User: The target is a YtkA-like domain-containing protein from Anaerobacillus.

Target sequence: MRKFNLFMTFFIMVMVVTGCSTSNPPAEVQVTFLDDGQTISTNDFHTYTVQIKNKDGLALDVESVYMFMNMKMMNHPIEGTMNKVDTGLYEIDLPLAMSGDWYVDVSVTYKGETIVYEDFSITAEGPKQMEWMKGFNKDHK

Starting minibinder sequence: SRRRIRRFFRNLRRSQRRHREYVRRRLRRIRRLARRGELSPEEVREEYEEVREIIRMNIRFNIEQLIDVLED

The two are predicted to dock like this:
Amino acid sequence: MRKFNLFMTFFIMVMVVTGCSTSNPPAEVQVTFLDDGQTISTNDFHTYTVQIKNKDGLALDVESVYMFMNMKMMNHPIEGTMNKVDTGLYEIDLPLAMSGDWYVDVSVTYKGETIVYEDFSITAEGPKQMEWMKGFNKDHK
Amino acid sequence: SRRRIRRFFRNLRRSQRRHREYVRRRLRRIRRLARRGELSPEEVREEYEEVREIIRMNIRFNIEQLIDVLED
Repeated sequence: MRKFNLFMTFFIMVMVVTGCSTSNPPAEVQVTFLDDGQTISTNDFHTYTVQIKNKDGLALDVESVYMFMNMKMMNHPIEGTMNKVDTGLYEIDLPLAMSGDWYVDVSVTYKGETIVYEDFSITAEGPKQMEWMKGFNKDHK
Repeated sequence: SRRRIRRFFRNLRRSQRRHREYVRRRLRRIRRLARRGELSPEEVREEYEEVREIIRMNIRFNIEQLIDVLED
């Protein structure tokens, strides 16, 4: 009885391994968040800019670019789909809820694959904006 | 909807991890400065109260966001 179970388990494992050969190609996309490390006022919406290039440093159009921002201190997600304004150049106007350290994620969809770039940050300075304390999603007006 | 609820909790888990890291770093800084004599006892109490307020606000806004997700 146990020998049949071991054979079926081994056979299933072999089939699963052979089915997992799909590789994600190396990232051909270079993402630059032009506002990275900047101090941004909470007094008004700010225009954030992302530049996308191929591995050769040439401007590259992608399927979509999504920005997600949140505080390290507490949860005020500020997010939306960026608009293409030129080849490989994407912008979005977003508010900030309060002063402090914010992390910024840029999600890029290219050739049907989505990659999240998580190494970006900004510093917010200025008054609390109570209307944005629950977050803001520009795609969900 | 179940999809929006799942997204909310996925984002909340990441946010709470970052929040805990922030709180830990803030508490380490307070202890370091107090040990070095760079904060008075009253300044230490004020720093700890500020950390407590940050925790309270985080809980409040997480609950408010969850209610919004559930009502939609």

All structures and outcomes here come from computed predictions of the interface, not from measurements.

Does changing the binder's Gln65 to Glu and Asp68 to Glu improve binding?

Advisor: No, predicted binding is far worse. On helix 2, Gln65 hydrogen-bonds to the target's Asn75 and rests against Pro77 and Lys134, while Asp68 forms a salt bridge with that lysine. The variant has no reliable placement. Glutamate cannot donate hydrogen bonds as glutamine does, which may matter, but either substitution could be responsible.

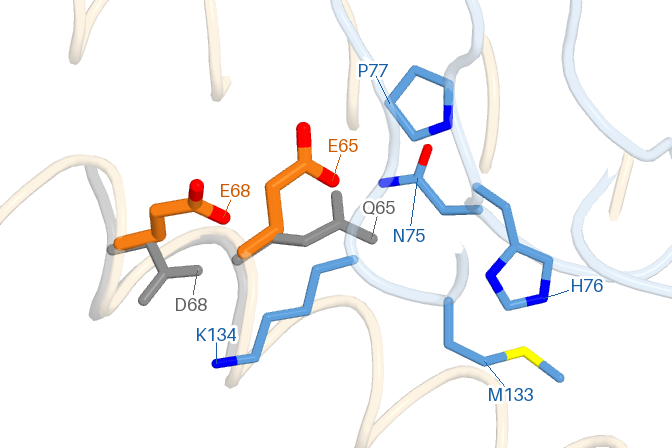
Gln65 to Glu and Asp68 to Glu are overlaid on the earlier pose, with old side chains gray, new ones orange and target residues, including Asn75 and Lys134, blue. These views use one predicted model apiece and draw its polar contacts as dashes; some don't hold up in repeat predictions, and the text doesn't count them.

User: Does binding get worse or better with Arg29 to Glu?

Advisor: Better, the predictions say, and this variant becomes the current lead. Neither residue at this helix 1 position keeps a steady contact with the target, so the contacts don't explain the gain.

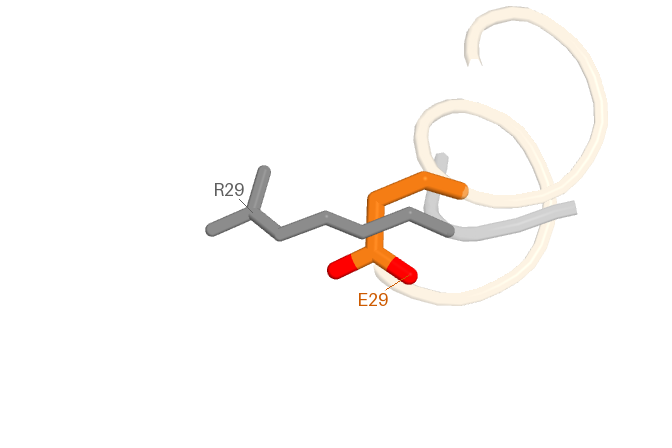
Arg29 to Glu is shown, with no target residue close enough to draw.

User: Would Asn58 to Pro strengthen the binder's grip?

Advisor: No, the predicted grip weakens sharply. Asn58, on helix 2, lies against the target's Met74 and hydrogen-bonds to the backbone of Asn75. With proline, no convincing complex emerges. It lacks the side-chain amide and probably also distorts the helix.

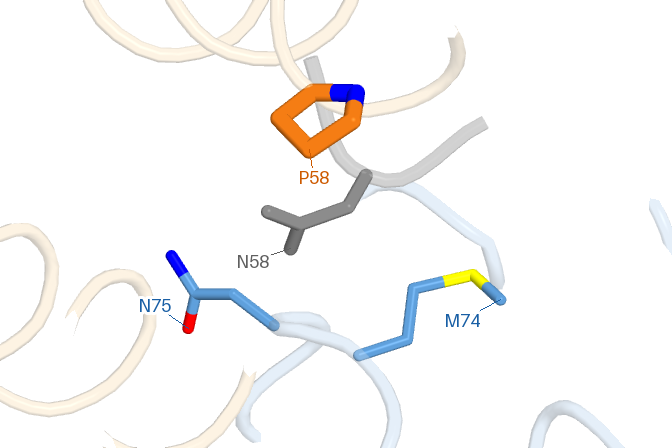
Asn58 to Pro is overlaid on the earlier pose beside target Met74 and Asn75.

User: Does Arg14 to Tyr improve binding?

Advisor: No, modelled binding is much worse. Arg14, on helix 1, leans on the target's Tyr103 and forms a salt bridge with Asp105. The variant cannot be placed with confidence, plausibly because tyrosine has no positive charge to offer that aspartate.

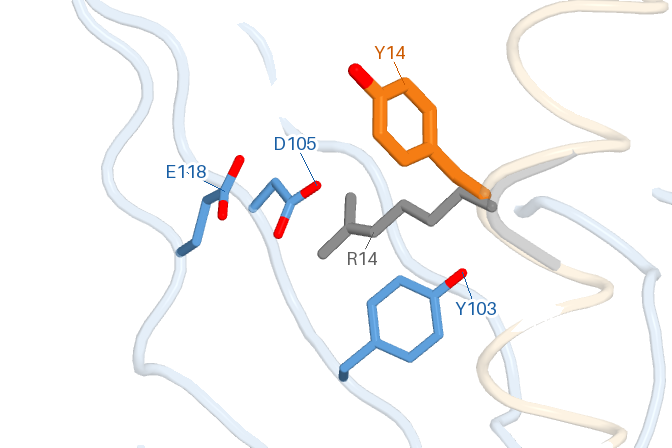
Arg14 to Tyr is overlaid on the earlier pose near target Tyr103, Asp105 and Glu118.

User: Is binding worse or better with Asp68 to His?

Advisor: Worse, by prediction. Histidine only grazes the target's Lys134, and losing aspartate's salt bridge there is a likely cause. Binder His19 also loses a backbone hydrogen bond with target Lys72. New contacts, from binder Arg4 to target His140 and binder Gln65 to the backbone of target Met133, apparently don't compensate.

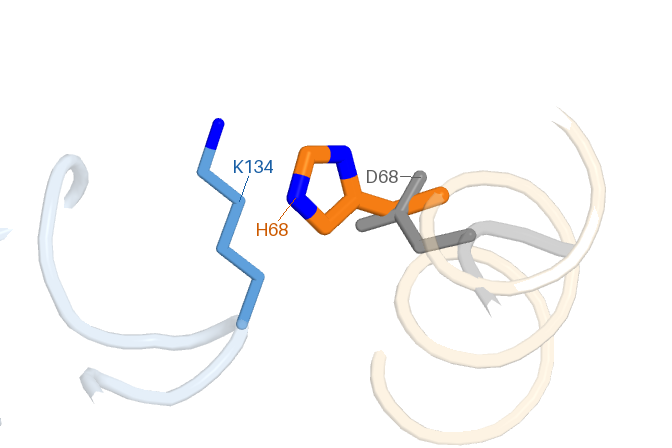
Asp68 to His is shown with target Lys134.

User: Would Tyr22 to Ile tighten the grip?

Advisor: No, it is expected to loosen it greatly. Tyr22, on helix 1, sits against the target's Met73, whereas the variant finds no dependable pose. A shorter, branched side chain may be a poor replacement for a broad ring against methionine.

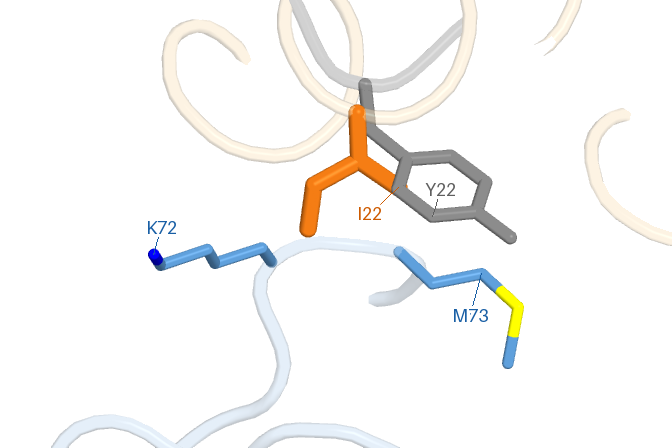
Tyr22 to Ile is overlaid on the earlier pose near target Lys72 and Met73.

User: Does Arg18 to Tyr, together with Phe61 to Leu, improve binding?

Advisor: Yes, predicted binding improves, and both join Glu29 in the current lead. On helix 1, Tyr18 keeps arginine's contact with the target's Tyr103 and adds Lys72, which may prefer a neutral neighbor. On helix 2, Leu61 stays against target Met74 and trades Met133 for Lys134. Neither substitution can be credited alone.

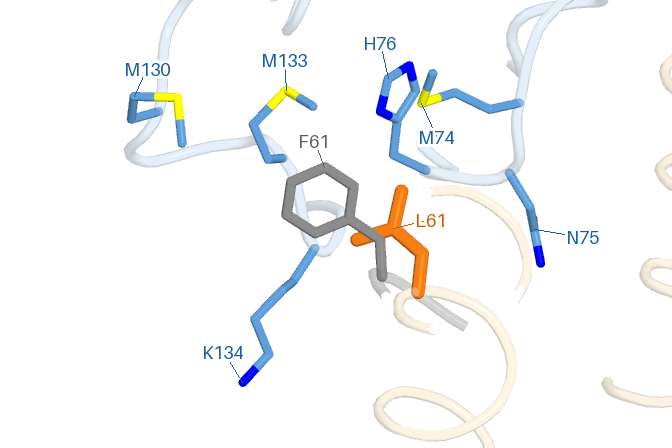
Phe61 to Leu is shown among target residues including Met74, Met133 and Lys134.

User: Do Tyr18 to Gln and Leu61 to Thr together make binding worse or better?

Advisor: Worse, according to the predictions. Gln18 still touches the target's Lys72 but loses Tyr103, and Thr61 leaves target Met74 and Lys134 for His76. Although binder Met57 picks up target Met133, the smaller, more polar pair probably covers this surface less well. Their separate effects are unknown.

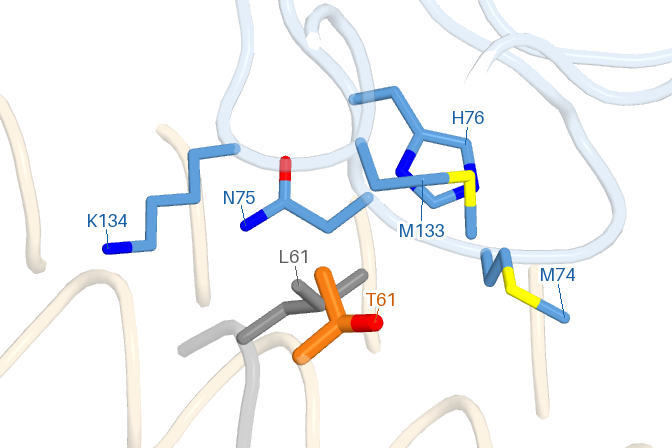
Leu61 to Thr is shown among target residues including Met74, His76 and Lys134.

User: Would Asn11 to Asp strengthen the hold on the target?

Advisor: No, computed binding stays roughly where it was, so the current lead keeps Asn11. These similarly sized residues both meet the target's Phe68 from helix 1. Binder Leu61 gains contact with target His76, and binder Gln65 a hydrogen bond to the backbone of target Lys134, without evident benefit.

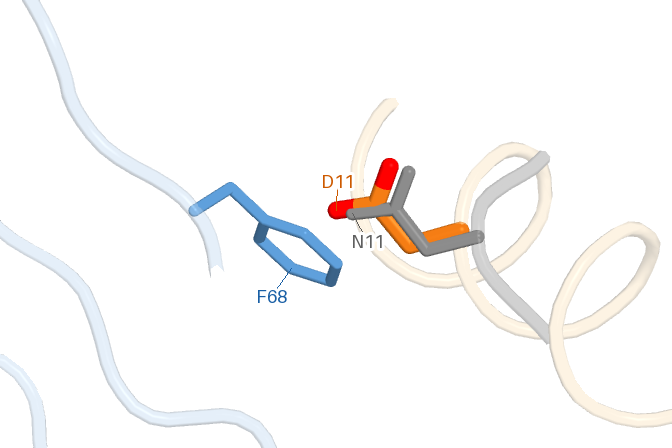
Asn11 to Asp is shown beside target Phe68.

User: Does Ser15 to Leu improve binding?

Advisor: No, predicted binding falls steeply. Ser15, on helix 1, sits against the target's Asn75, and with leucine the binder's placement becomes uncertain. The larger side chain probably doesn't fit there.

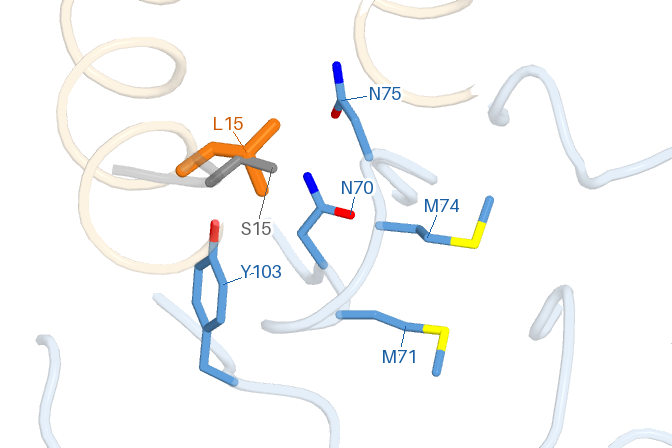
Ser15 to Leu is shown among target residues including Asn70, Met74 and Asn75.

User: Does binding get worse or better with Ile54 to Lys plus Met57 to Asp?

Advisor: Far worse, by prediction. On helix 2, Ile54 presses against the target's Met73 and Met74, and binder Met57 also covers Met74. The variant settles into no trustworthy pose. Burying charges against these oily methionines is probably costly, though the loss can't be pinned on either substitution alone.

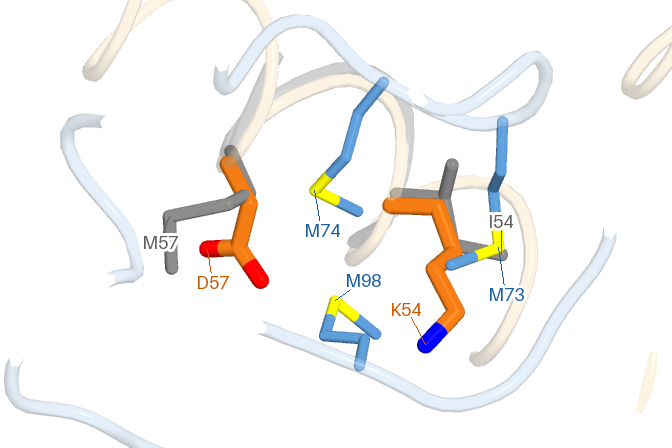
Ile54 to Lys and Met57 to Asp are overlaid on the earlier pose near target Met73, Met74 and Met98.

User: Would Tyr18 to Met strengthen the grip?

Advisor: No, modelled binding is about the same, and Tyr18 stays. Methionine touches the same target residues, Lys72 and Tyr103, suggesting that a long nonpolar side chain can stand in for the ring.

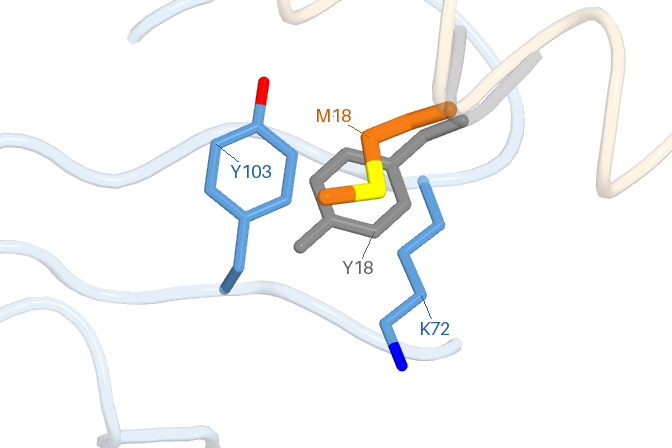
Tyr18 to Met is shown with target Lys72 and Tyr103.

User: Does Asn11 to Arg improve binding?

Advisor: Yes, it is predicted to, and Arg11 enters the current lead. Arginine keeps the contact with the target's Phe68 and adds a salt bridge to Glu79, both on strands. Its length and positive charge, which asparagine and aspartate lack, probably account for the gain, even though binder Glu64 loses touch with target Lys134.

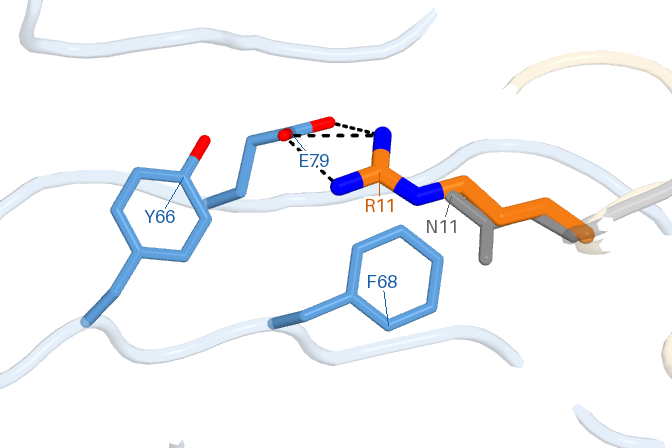
Asn11 to Arg is shown with target Tyr66, Phe68 and Glu79.

User: Is binding worse or better with Arg25 to Glu?

Advisor: Most likely neither, as computed, so the current lead keeps Arg25. This helix 1 position makes no lasting contact with the target before or after, which fits its tolerance of a reversed charge.

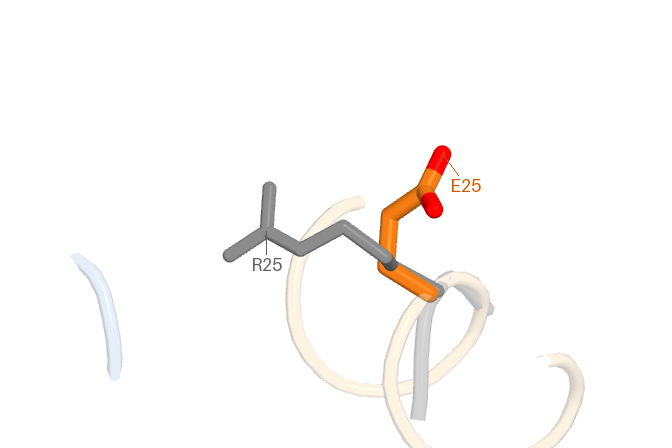
Arg25 to Glu is shown, with no target residue near enough to appear.

User: Would Arg11 to Phe tighten the hold on the target?

Advisor: No, the predicted hold is much weaker. The salt bridge to target Glu79 and the contact with Phe68 both disappear, and the binder sits differently, with Phe11 against target Met73, Met74 and Asn75. The lost charge is unlikely to be the whole story, since asparagine and aspartate manage without that bridge. The bulky ring may fit the original site poorly or favor the methionines.

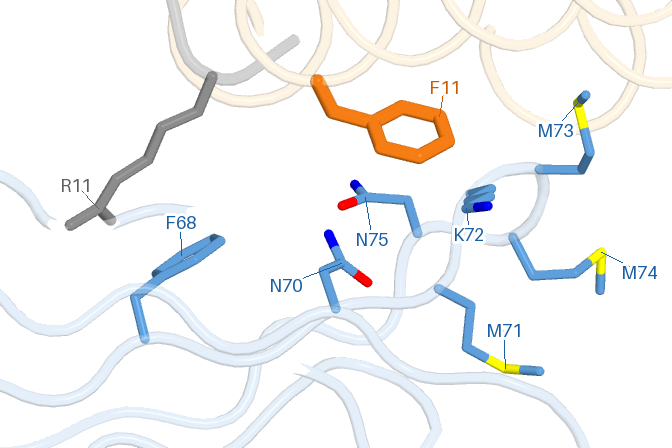
Arg11 to Phe is shown among target residues including Phe68, Met73, Met74 and Asn75.

User: Does Ile54 to Phe improve binding?

Advisor: No, modelled binding is far worse. Phenylalanine touches the target's Met73 and Met74 just as isoleucine does, so the contacts leave the drop unexplained. The ring may simply be too large to sit well there.

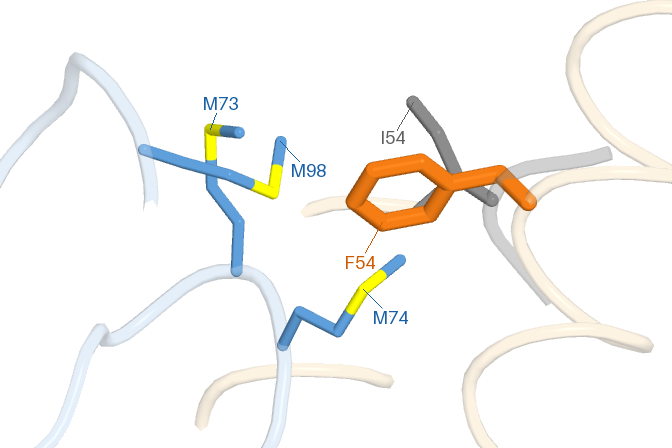
Ile54 to Phe is shown near target Met73, Met74 and Met98.

User: Which design is best overall, and what does this target want from a binder?

Advisor: The best carries Asn11 to Arg, Arg18 to Tyr, Arg29 to Glu and Phe61 to Leu. It is predicted to bind far better than the starting design, with a confidently modelled interface.

Final sequence: SRRRIRRFFRRLRRSQRYHREYVRRRLREIRRLARRGELSPEEVREEYEEVREIIRMNIRLNIEQLIDVLED

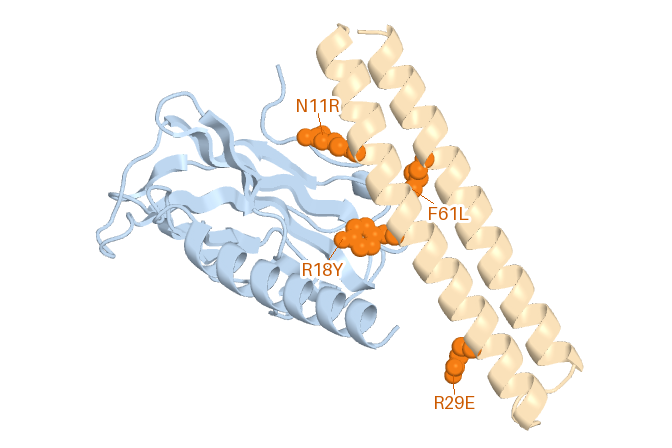
The whole final complex is shown with the target pale blue, the binder pale orange and side chains that differ from the start as orange spheres.

The predictions favor two helices that hold the target's loop from Lys72 to Asn75. Its methionines suit a largely nonpolar cover from binder Tyr22, Ile54, Met57 and Leu61. Binder Asn58, Asn62 and Gln65 offer amides that hydrogen-bond to target Asn75, while binder His19 bonds to the loop's backbone and Ser15 supplies a small side chain.

Around that core, the predictions favor arginines at binder positions 11 and 14, paired with target Glu79 and Asp105. Binder position 18 suits tyrosine or methionine spanning target Lys72 and Tyr103, and position 68 does better with aspartate than histidine.

In the binder, they argue against aromatic rings at 11, 14 or 54, a bulky leucine at 15, isoleucine in place of the ring at 22, and proline at 58. Judged only as pairs, charges at 54 and 57, smaller polar residues at 18 and 61, and glutamates at 65 and 68 are also disfavored.